Shaping a nanobody against a metal-sulfur cluster assembly factor

The starting design is a nanobody (VHH) that sits mainly on loops of its target, a metal-sulfur cluster assembly factor. All structures and binding effects here are computed, not measured.

Target sequence: MPTKEEVTNVLKQVKDPEIGMDIITLNLVYEVRVENGSVYIRMTFTTPFCPYGPALVDDMKKRVRALEGVSDVNVEVVFDPPWQPSEELRVMFGIGVR

Starting nanobody: QVQLQESGGGLVQAGGSLRLSCAASGSSFIFDWMGWYRQAPGKEREFVAAISSSGTILYRDSVKGRFTISRDNAKNTVYLQMNSLKPEDTAVYYCAALYIERYEYYVYWGQGTQVTVSS

Modelled complex:
Amino acid sequence: MPTKEEVTNVLKQVKDPEIGMDIITLNLVYEVRVENGSVYIRMTFTTPFCPYGPALVDDMKKRVRALEGVSDVNVEVVFDPPWQPSEELRVMFGIGVR
Amino acid sequence: QVQLQESGGGLVQAGGSLRLSCAASGSSFIFDWMGWYRQAPGKEREFVAAISSSGTILYRDSVKGRFTISRDNAKNTVYLQMNSLKPEDTAVYYCAALYIERYEYYVYWGQGTQVTVSS
Repeated sequence: MPTKEEVTNVLKQVKDPEIGMDIITLNLVYEVRVENGSVYIRMTFTTPFCPYGPALVDDMKKRVRALEGVSDVNVEVVFDPPWQPSEELRVMFGIGVR
Repeated sequence: QVQLQESGGGLVQAGGSLRLSCAASGSSFIFDWMGWYRQAPGKEREFVAAISSSGTILYRDSVKGRFTISRDNAKNTVYLQMNSLKPEDTAVYYCAALYIERYEYYVYWGQGTQVTVSS
């Protein structure tokens, strides 16, 4: 059966192509739940209209679906509240709402 | 069929102003977010501004204080007032709209309107 850690490790391979950092490090993934073979992910993007968003969701689903024992993957994209970078990202790298 | 139509682009001198409008048709719903991206030649499309149906506003840092976004939910229209324009603001400006239903994430794009700022 897949674990939350196995799913999270797969998600670390998914990068925001505008920033070049993975979606876990950017704090874009808010929740991961794994129950039996069902995976639920609640997440966001750095902006509401990320042009890469649909492709990233498809890539995430494909990668997580490839884990042994996964039967379905549900991704909920939310923007309330809008994403905000961590203090480190904002100050050290100048990353904000893009 | 949802369609977004931009208007208000053109040629303007540096320091000048333009007001962009984008009207959405073909939907019976209010979009969760409406906003603007822009693309200059040889560059990737970049975020400019967005406004939610509840009035939450986001700006790209480089336009904050110069650009003002607003929307009219009854007309399904978003506006971008662009003041103190600079040559680096030259781009095709694309309207975008976002509609979300739990696991469904729908992004719609307009055809773009050219904004050219001469020095």

Numbering runs sequentially along each chain, without an antibody scheme. The binder's Trp33 (CDR1), Ala50 (CDR2), Ala96 and Leu98 (CDR3), and framework Tyr37 and Trp109 surround target Phe49. Binder Tyr105 reaches a neighbouring helix, while Tyr103 lies against target strands. Each variant is made from, and compared with, the best design so far, called the parent.

Q: Binder Trp33 rests against target Pro48, Phe49, Phe79 and Pro82. Does changing tryptophan 33 to tyrosine make a worse binder?

A: Yes, predicted binding is worse, and the parent stays. The variant cannot be placed reliably, but the smaller ring may cover this patch less well in the starting design.

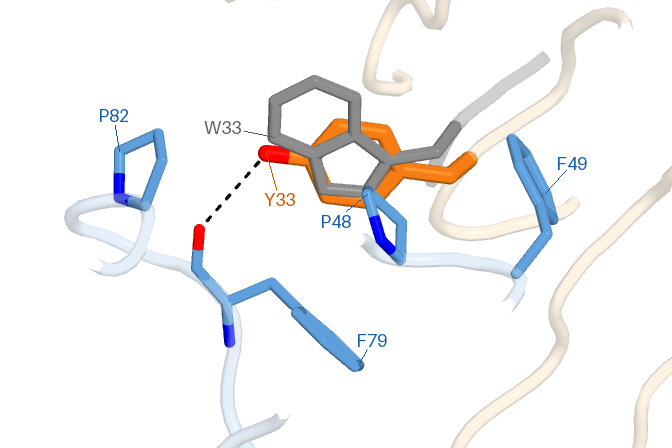
Tryptophan 33 (gray) to tyrosine (orange), with target Pro48, Phe49, Phe79 and Pro82 in blue. Each close-up shows one of several predicted models, with close polar atoms joined by dashes; the description keeps to bonds found in a majority of the models.

Q: Binder Leu98 touches target Pro48, Phe49 and Phe79. Is leucine 98 to phenylalanine an improvement or a regression?

A: A large predicted regression. No dependable binding arrangement emerges; a bulky, rigid ring plausibly crowds the target's own rings.

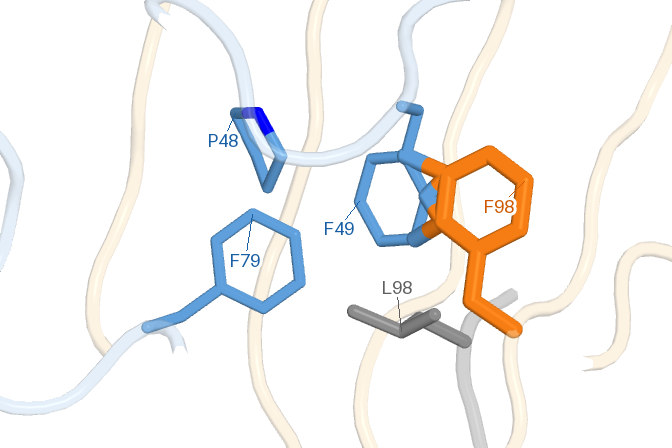
Leucine 98 to phenylalanine, with target Pro48, Phe49 and Phe79.

Q: Binder Gly35 in CDR1 grazes target Phe49, and Arg102 in CDR3 brushes target Val75, Glu76 and Val77. Do glycine 35 to glutamate and arginine 102 to glycine tighten or loosen binding?

A: They are predicted to loosen it greatly, leaving the binder's position uncertain. A charge buried beside Phe49 or a floppier CDR3 could be responsible, but the effects cannot be separated.

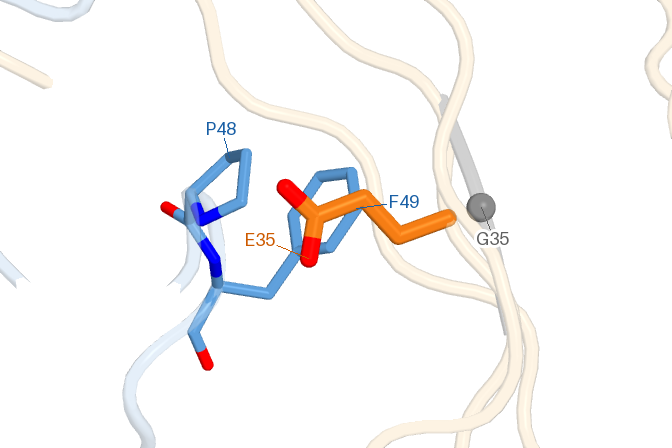
Glycine 35 to glutamate, overlaid on the parent's pose, with target Pro48 and Phe49.

Q: Binder Leu58 in CDR2 lies against target Pro48 and Pro82. Does the nanobody bind better with leucine 58 to arginine?

A: No, computed binding is far worse. The model finds no convincing fit, perhaps because a long, charged side chain suits these nonpolar prolines poorly.

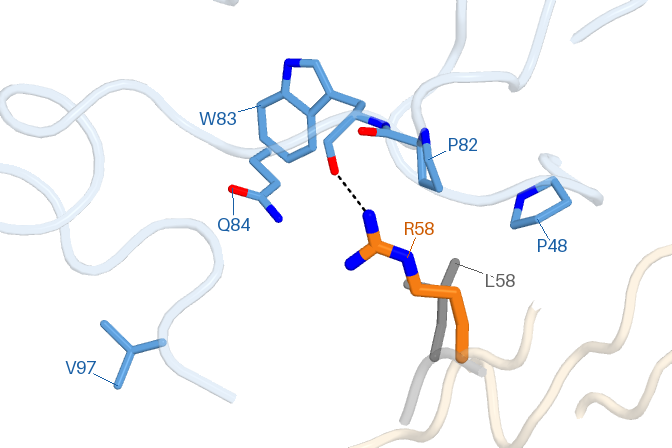
Leucine 58 to arginine, with target Pro48, Pro82, Trp83, Gln84 and Val97.

Q: At that same proline-facing position, is leucine 58 to tyrosine worth pursuing?

A: No, it is expected to bind far worse, and its placement is unresolved. Aromatic rings often stack well on proline, but this one may lack room.

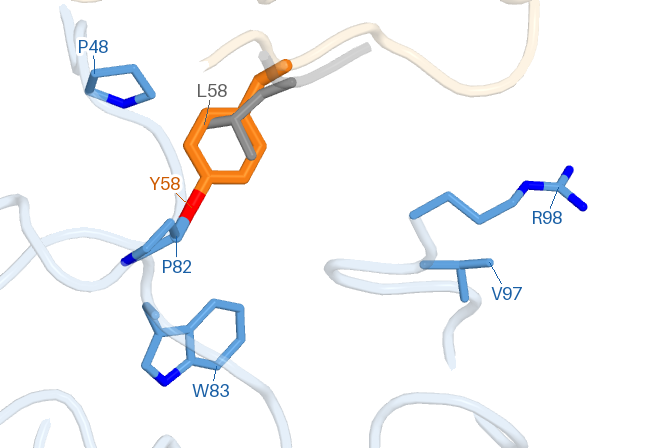
Leucine 58 to tyrosine, with target Pro48, Pro82, Trp83, Val97 and Arg98.

Q: Binder Gly35 lies near target Phe49, and Leu58 meets the two target prolines. Is binding worse after glycine 35 to phenylalanine plus leucine 58 to valine?

A: Yes, far worse in the prediction, with no trustworthy complex. The added ring may collide with Phe49, or valine may fall short of the prolines.

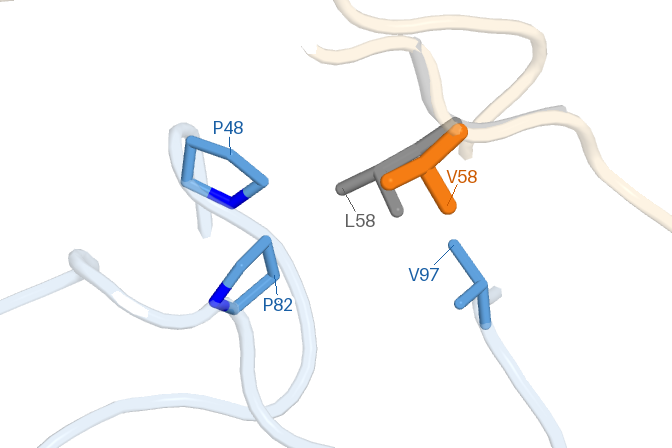
Leucine 58 to valine, overlaid on the parent's pose, with target Pro48, Pro82 and Val97.

Q: Binder Ala50 contacts target Phe49. Is alanine 50 to glutamate a step forward or back?

A: A predicted step forward, and this variant becomes the parent. Glu50 keeps Phe49, reaches target Pro48 and forms a salt bridge with target Arg98. Elsewhere, binder Ser54 gains a hydrogen bond to target Asp80, while binder Phe47 and Leu58 leave target Thr47 and Pro48, respectively. Glutamate probably suits this spot because its carbon stem lies against the loop while its tip pairs with a positive charge.

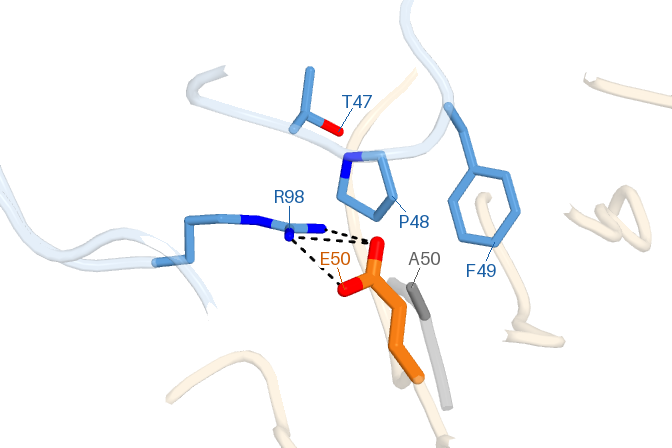
Alanine 50 to glutamate, with target Thr47, Pro48, Phe49 and Arg98.

Q: Binder Leu58 now leans on target Pro82. Does leucine 58 to glutamate give a tighter or looser hold?

A: Looser, by prediction. Glu58 gives up Pro82 and only skims target Arg98. Binder Glu50 also loses target Phe49, and the Ser54 hydrogen bond goes. A second acid apparently cannot repay the lost nonpolar contact.

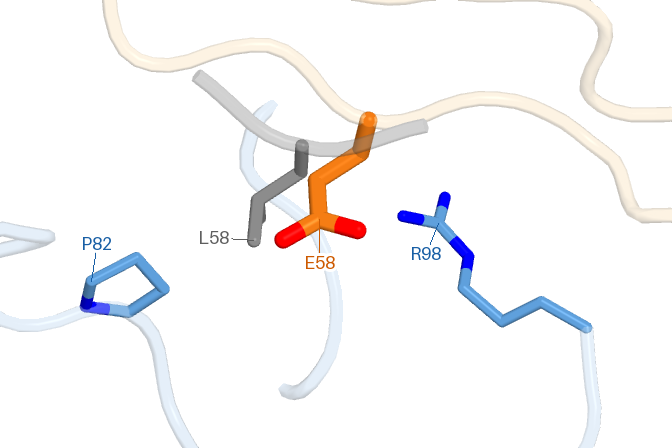
Leucine 58 to glutamate, with target Pro82 and Arg98.

Q: Binder Glu50 engages target Pro48, Phe49 and Arg98, while Tyr103 covers target Tyr40, Asn74, Val75 and Glu76. Is binding better with glutamate 50 to phenylalanine and tyrosine 103 to alanine?

A: No, modelled binding is much worse, and the docking is uncertain. The pair removes both the salt-bridging acid and the ring lying on the strands, and either loss could matter.

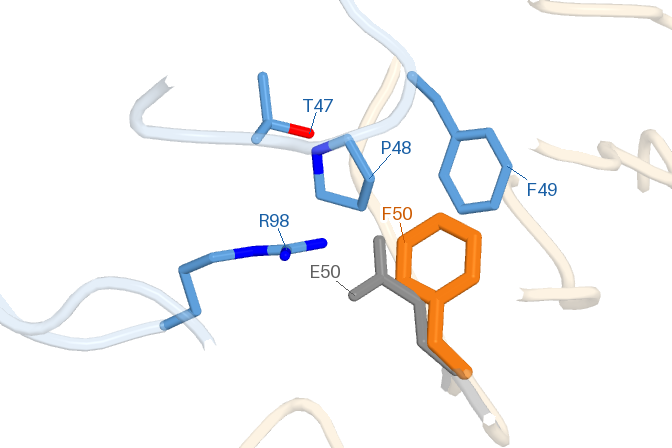
Glutamate 50 to phenylalanine, overlaid on the parent's pose, with target Thr47, Pro48, Phe49 and Arg98.

Q: Binder Glu50 pairs with target Arg98, and Thr56 in CDR2 touches target Pro82. Is glutamate 50 to alanine with threonine 56 to arginine worth pursuing?

A: No, predicted binding is worse. Arg56 keeps Pro82 and forms a salt bridge with target Asp80, but Ala50 reaches only target Phe49. The Ser54 hydrogen bond disappears and nearby contacts shuffle. The new charge pair seemingly does not make up for the old one.

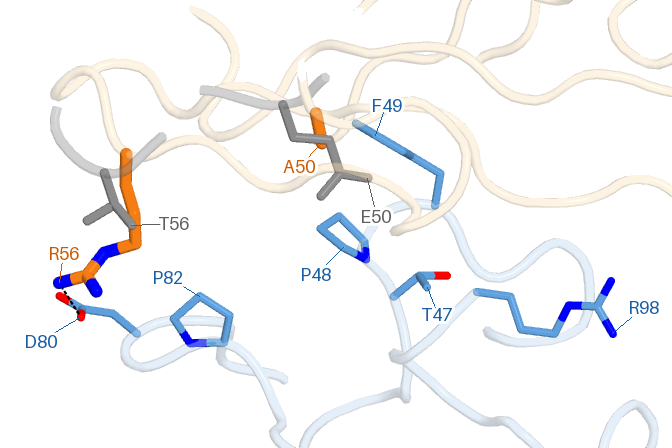
Glutamate 50 to alanine and threonine 56 to arginine, with target Pro48, Phe49, Asp80, Pro82 and Arg98.

Q: In the Glu50 parent, binder Trp33 meets target Phe49, Phe79 and Pro82. Does tryptophan 33 to tyrosine make a worse binder here?

A: Yes, computed binding is worse. Tyr33 keeps both phenylalanines and trades Pro82 for target Pro48. Binder Leu58 also leaves Pro82 for target Arg98, and Ser54 loses its hydrogen bond. These losses may outweigh new contacts from binder Tyr105 and Val107 to the target helix.

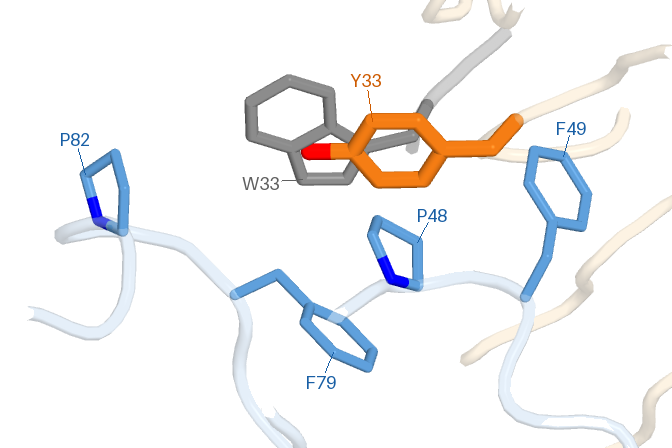
Tryptophan 33 to tyrosine, with target Pro48, Phe49, Phe79 and Pro82.

Q: Binder Leu98 still sits against target Pro48, Phe49 and Phe79. Is leucine 98 to alanine an improvement or a regression?

A: A large predicted improvement, carried forward alongside Glu50. Ala98 keeps Pro48 and Phe49 but releases Phe79, and the Ser54 hydrogen bond is lost. In exchange, binder Trp109 hydrogen-bonds to the backbone of target Phe49, Val107 meets target Pro54, and Arg102 meets target Glu76. Together with phenylalanine's poor showing here, this suggests that less bulk lets neighbouring residues settle closer.

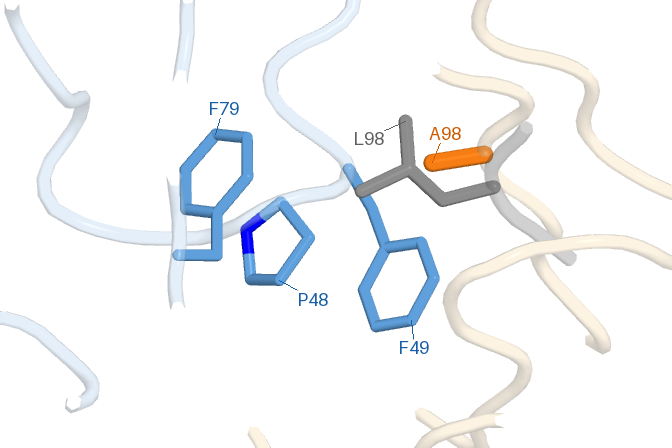
Leucine 98 to alanine, with target Pro48, Phe49 and Phe79.

Q: Binder Leu58 touches target Pro82, and Ala96 touches target Phe49. Do leucine 58 to valine and alanine 96 to lysine tighten or loosen binding?

A: It is expected to be far looser, and no reliable structure results. Forcing a long, charged lysine against Phe49 is a plausible cause, though valine may contribute.

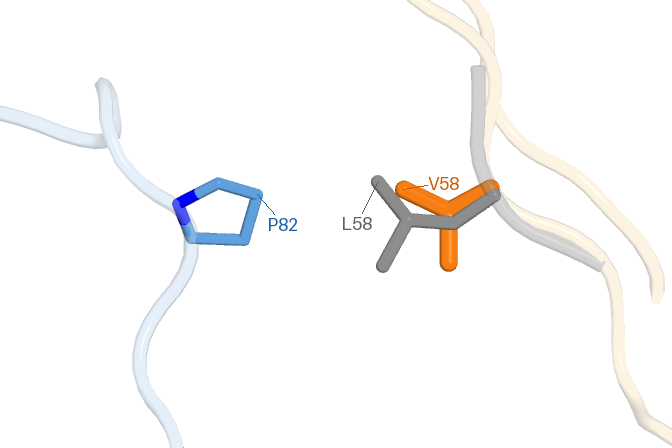
Leucine 58 to valine, overlaid on the parent's pose, with target Pro82.

Q: Binder Tyr105 nestles among target Phe45, Gly53, Pro54, Val77 and Phe79 and hydrogen-bonds to the backbone of target Pro48. Is binding better with tyrosine 105 to histidine?

A: No, it is predicted to be far worse. His105 keeps the hydrogen bond and both phenylalanines but loses Gly53, Pro54 and Val77, and binder Val107 also leaves Pro54. The larger, less polar ring seems necessary to fill this pocket.

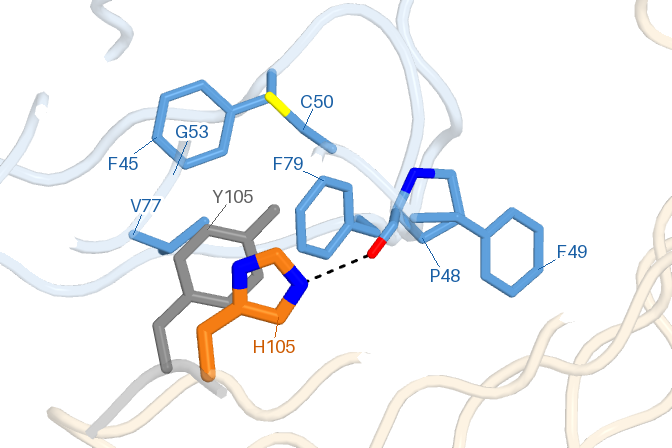
Tyrosine 105 to histidine, with target Phe45, Pro48, Gly53, Val77 and Phe79.

Q: Binder Trp33 now contacts target Pro48, Phe49 and Phe79, while its neighbour Met34 scarcely reaches Phe49. Is tryptophan 33 to tyrosine with methionine 34 to glutamine worth pursuing?

A: Yes, predicted binding is better, and both substitutions join the parent. Tyr33 and Gln34 touch what their predecessors did, and binder Arg102 eases away from target Glu76, so the contacts do not explain the gain. Tyrosine may cost less now that position 33 has no Pro82 contact to lose, or glutamine may help; neither is tested alone in this parent.

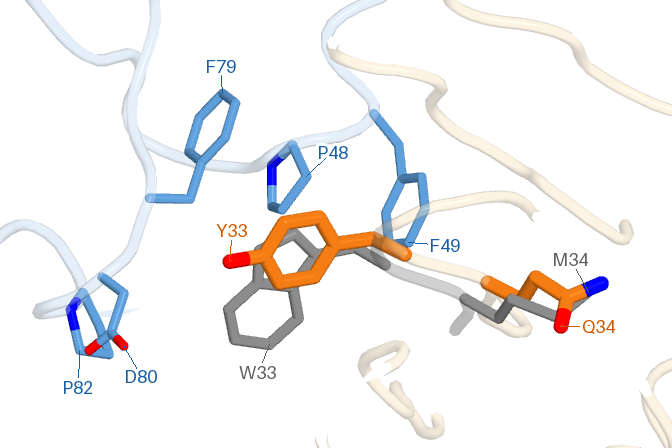
Tryptophan 33 to tyrosine and methionine 34 to glutamine, with target Pro48, Phe49, Phe79, Asp80 and Pro82.

Q: Binder Arg102 lightly brushes target Val75, Glu76 and Val77. Does arginine 102 to aspartate make a worse binder?

A: Yes, modelled binding is worse, so arginine stays. Asp102 makes no lasting contact with the target, and its negative charge may be repelled by Glu76.

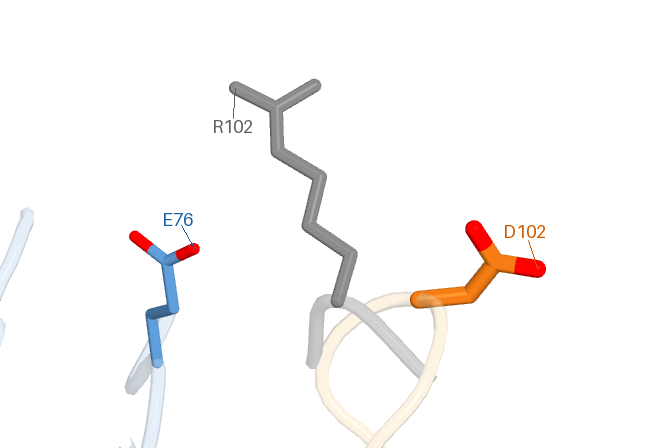
Arginine 102 to aspartate, with target Glu76.

The best design overall carries Tyr33, Gln34, Glu50 and Ala98. It has a confidently modelled interface and is predicted to bind far better than the starting design.

Final nanobody: QVQLQESGGGLVQAGGSLRLSCAASGSSFIFDYQGWYRQAPGKEREFVAEISSSGTILYRDSVKGRFTISRDNAKNTVYLQMNSLKPEDTAVYYCAAAYIERYEYYVYWGQGTQVTVSS

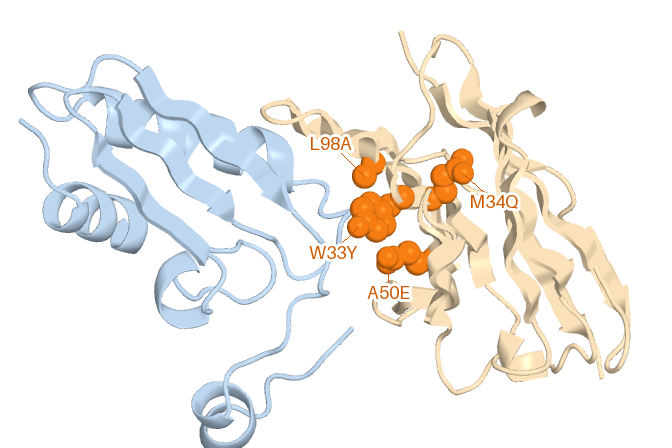
The final complex, with the target pale blue, the binder pale orange and side chains that differ from the start as orange spheres.

The predictions favor a binder that fits closely around target Pro48, Phe49 and Phe79. Binder aromatics carry much of this interface: Tyr33 covers that patch, Tyr37 and Trp109 hydrogen-bond to the loop bearing Phe49, Tyr103 lies on the strands, and Tyr105 fills the pocket beside the helix. Ile100 and Val107 add nonpolar contact. The favored binder has small alanines at 96 and 98, and glutamate at 50 to pair with target Arg98. Tyrosine at 33 comes out ahead only in the company of Gln34 and Ala98.

The predictions also favor keeping binder Leu58 and Arg102, although neither is a main contact in the final complex. They argue against bulk at binder position 98, histidine at 105, a charge or tyrosine at 58, and an acid at 102. Large or charged residues at 35 and 96 look risky too, though that evidence comes only from paired substitutions.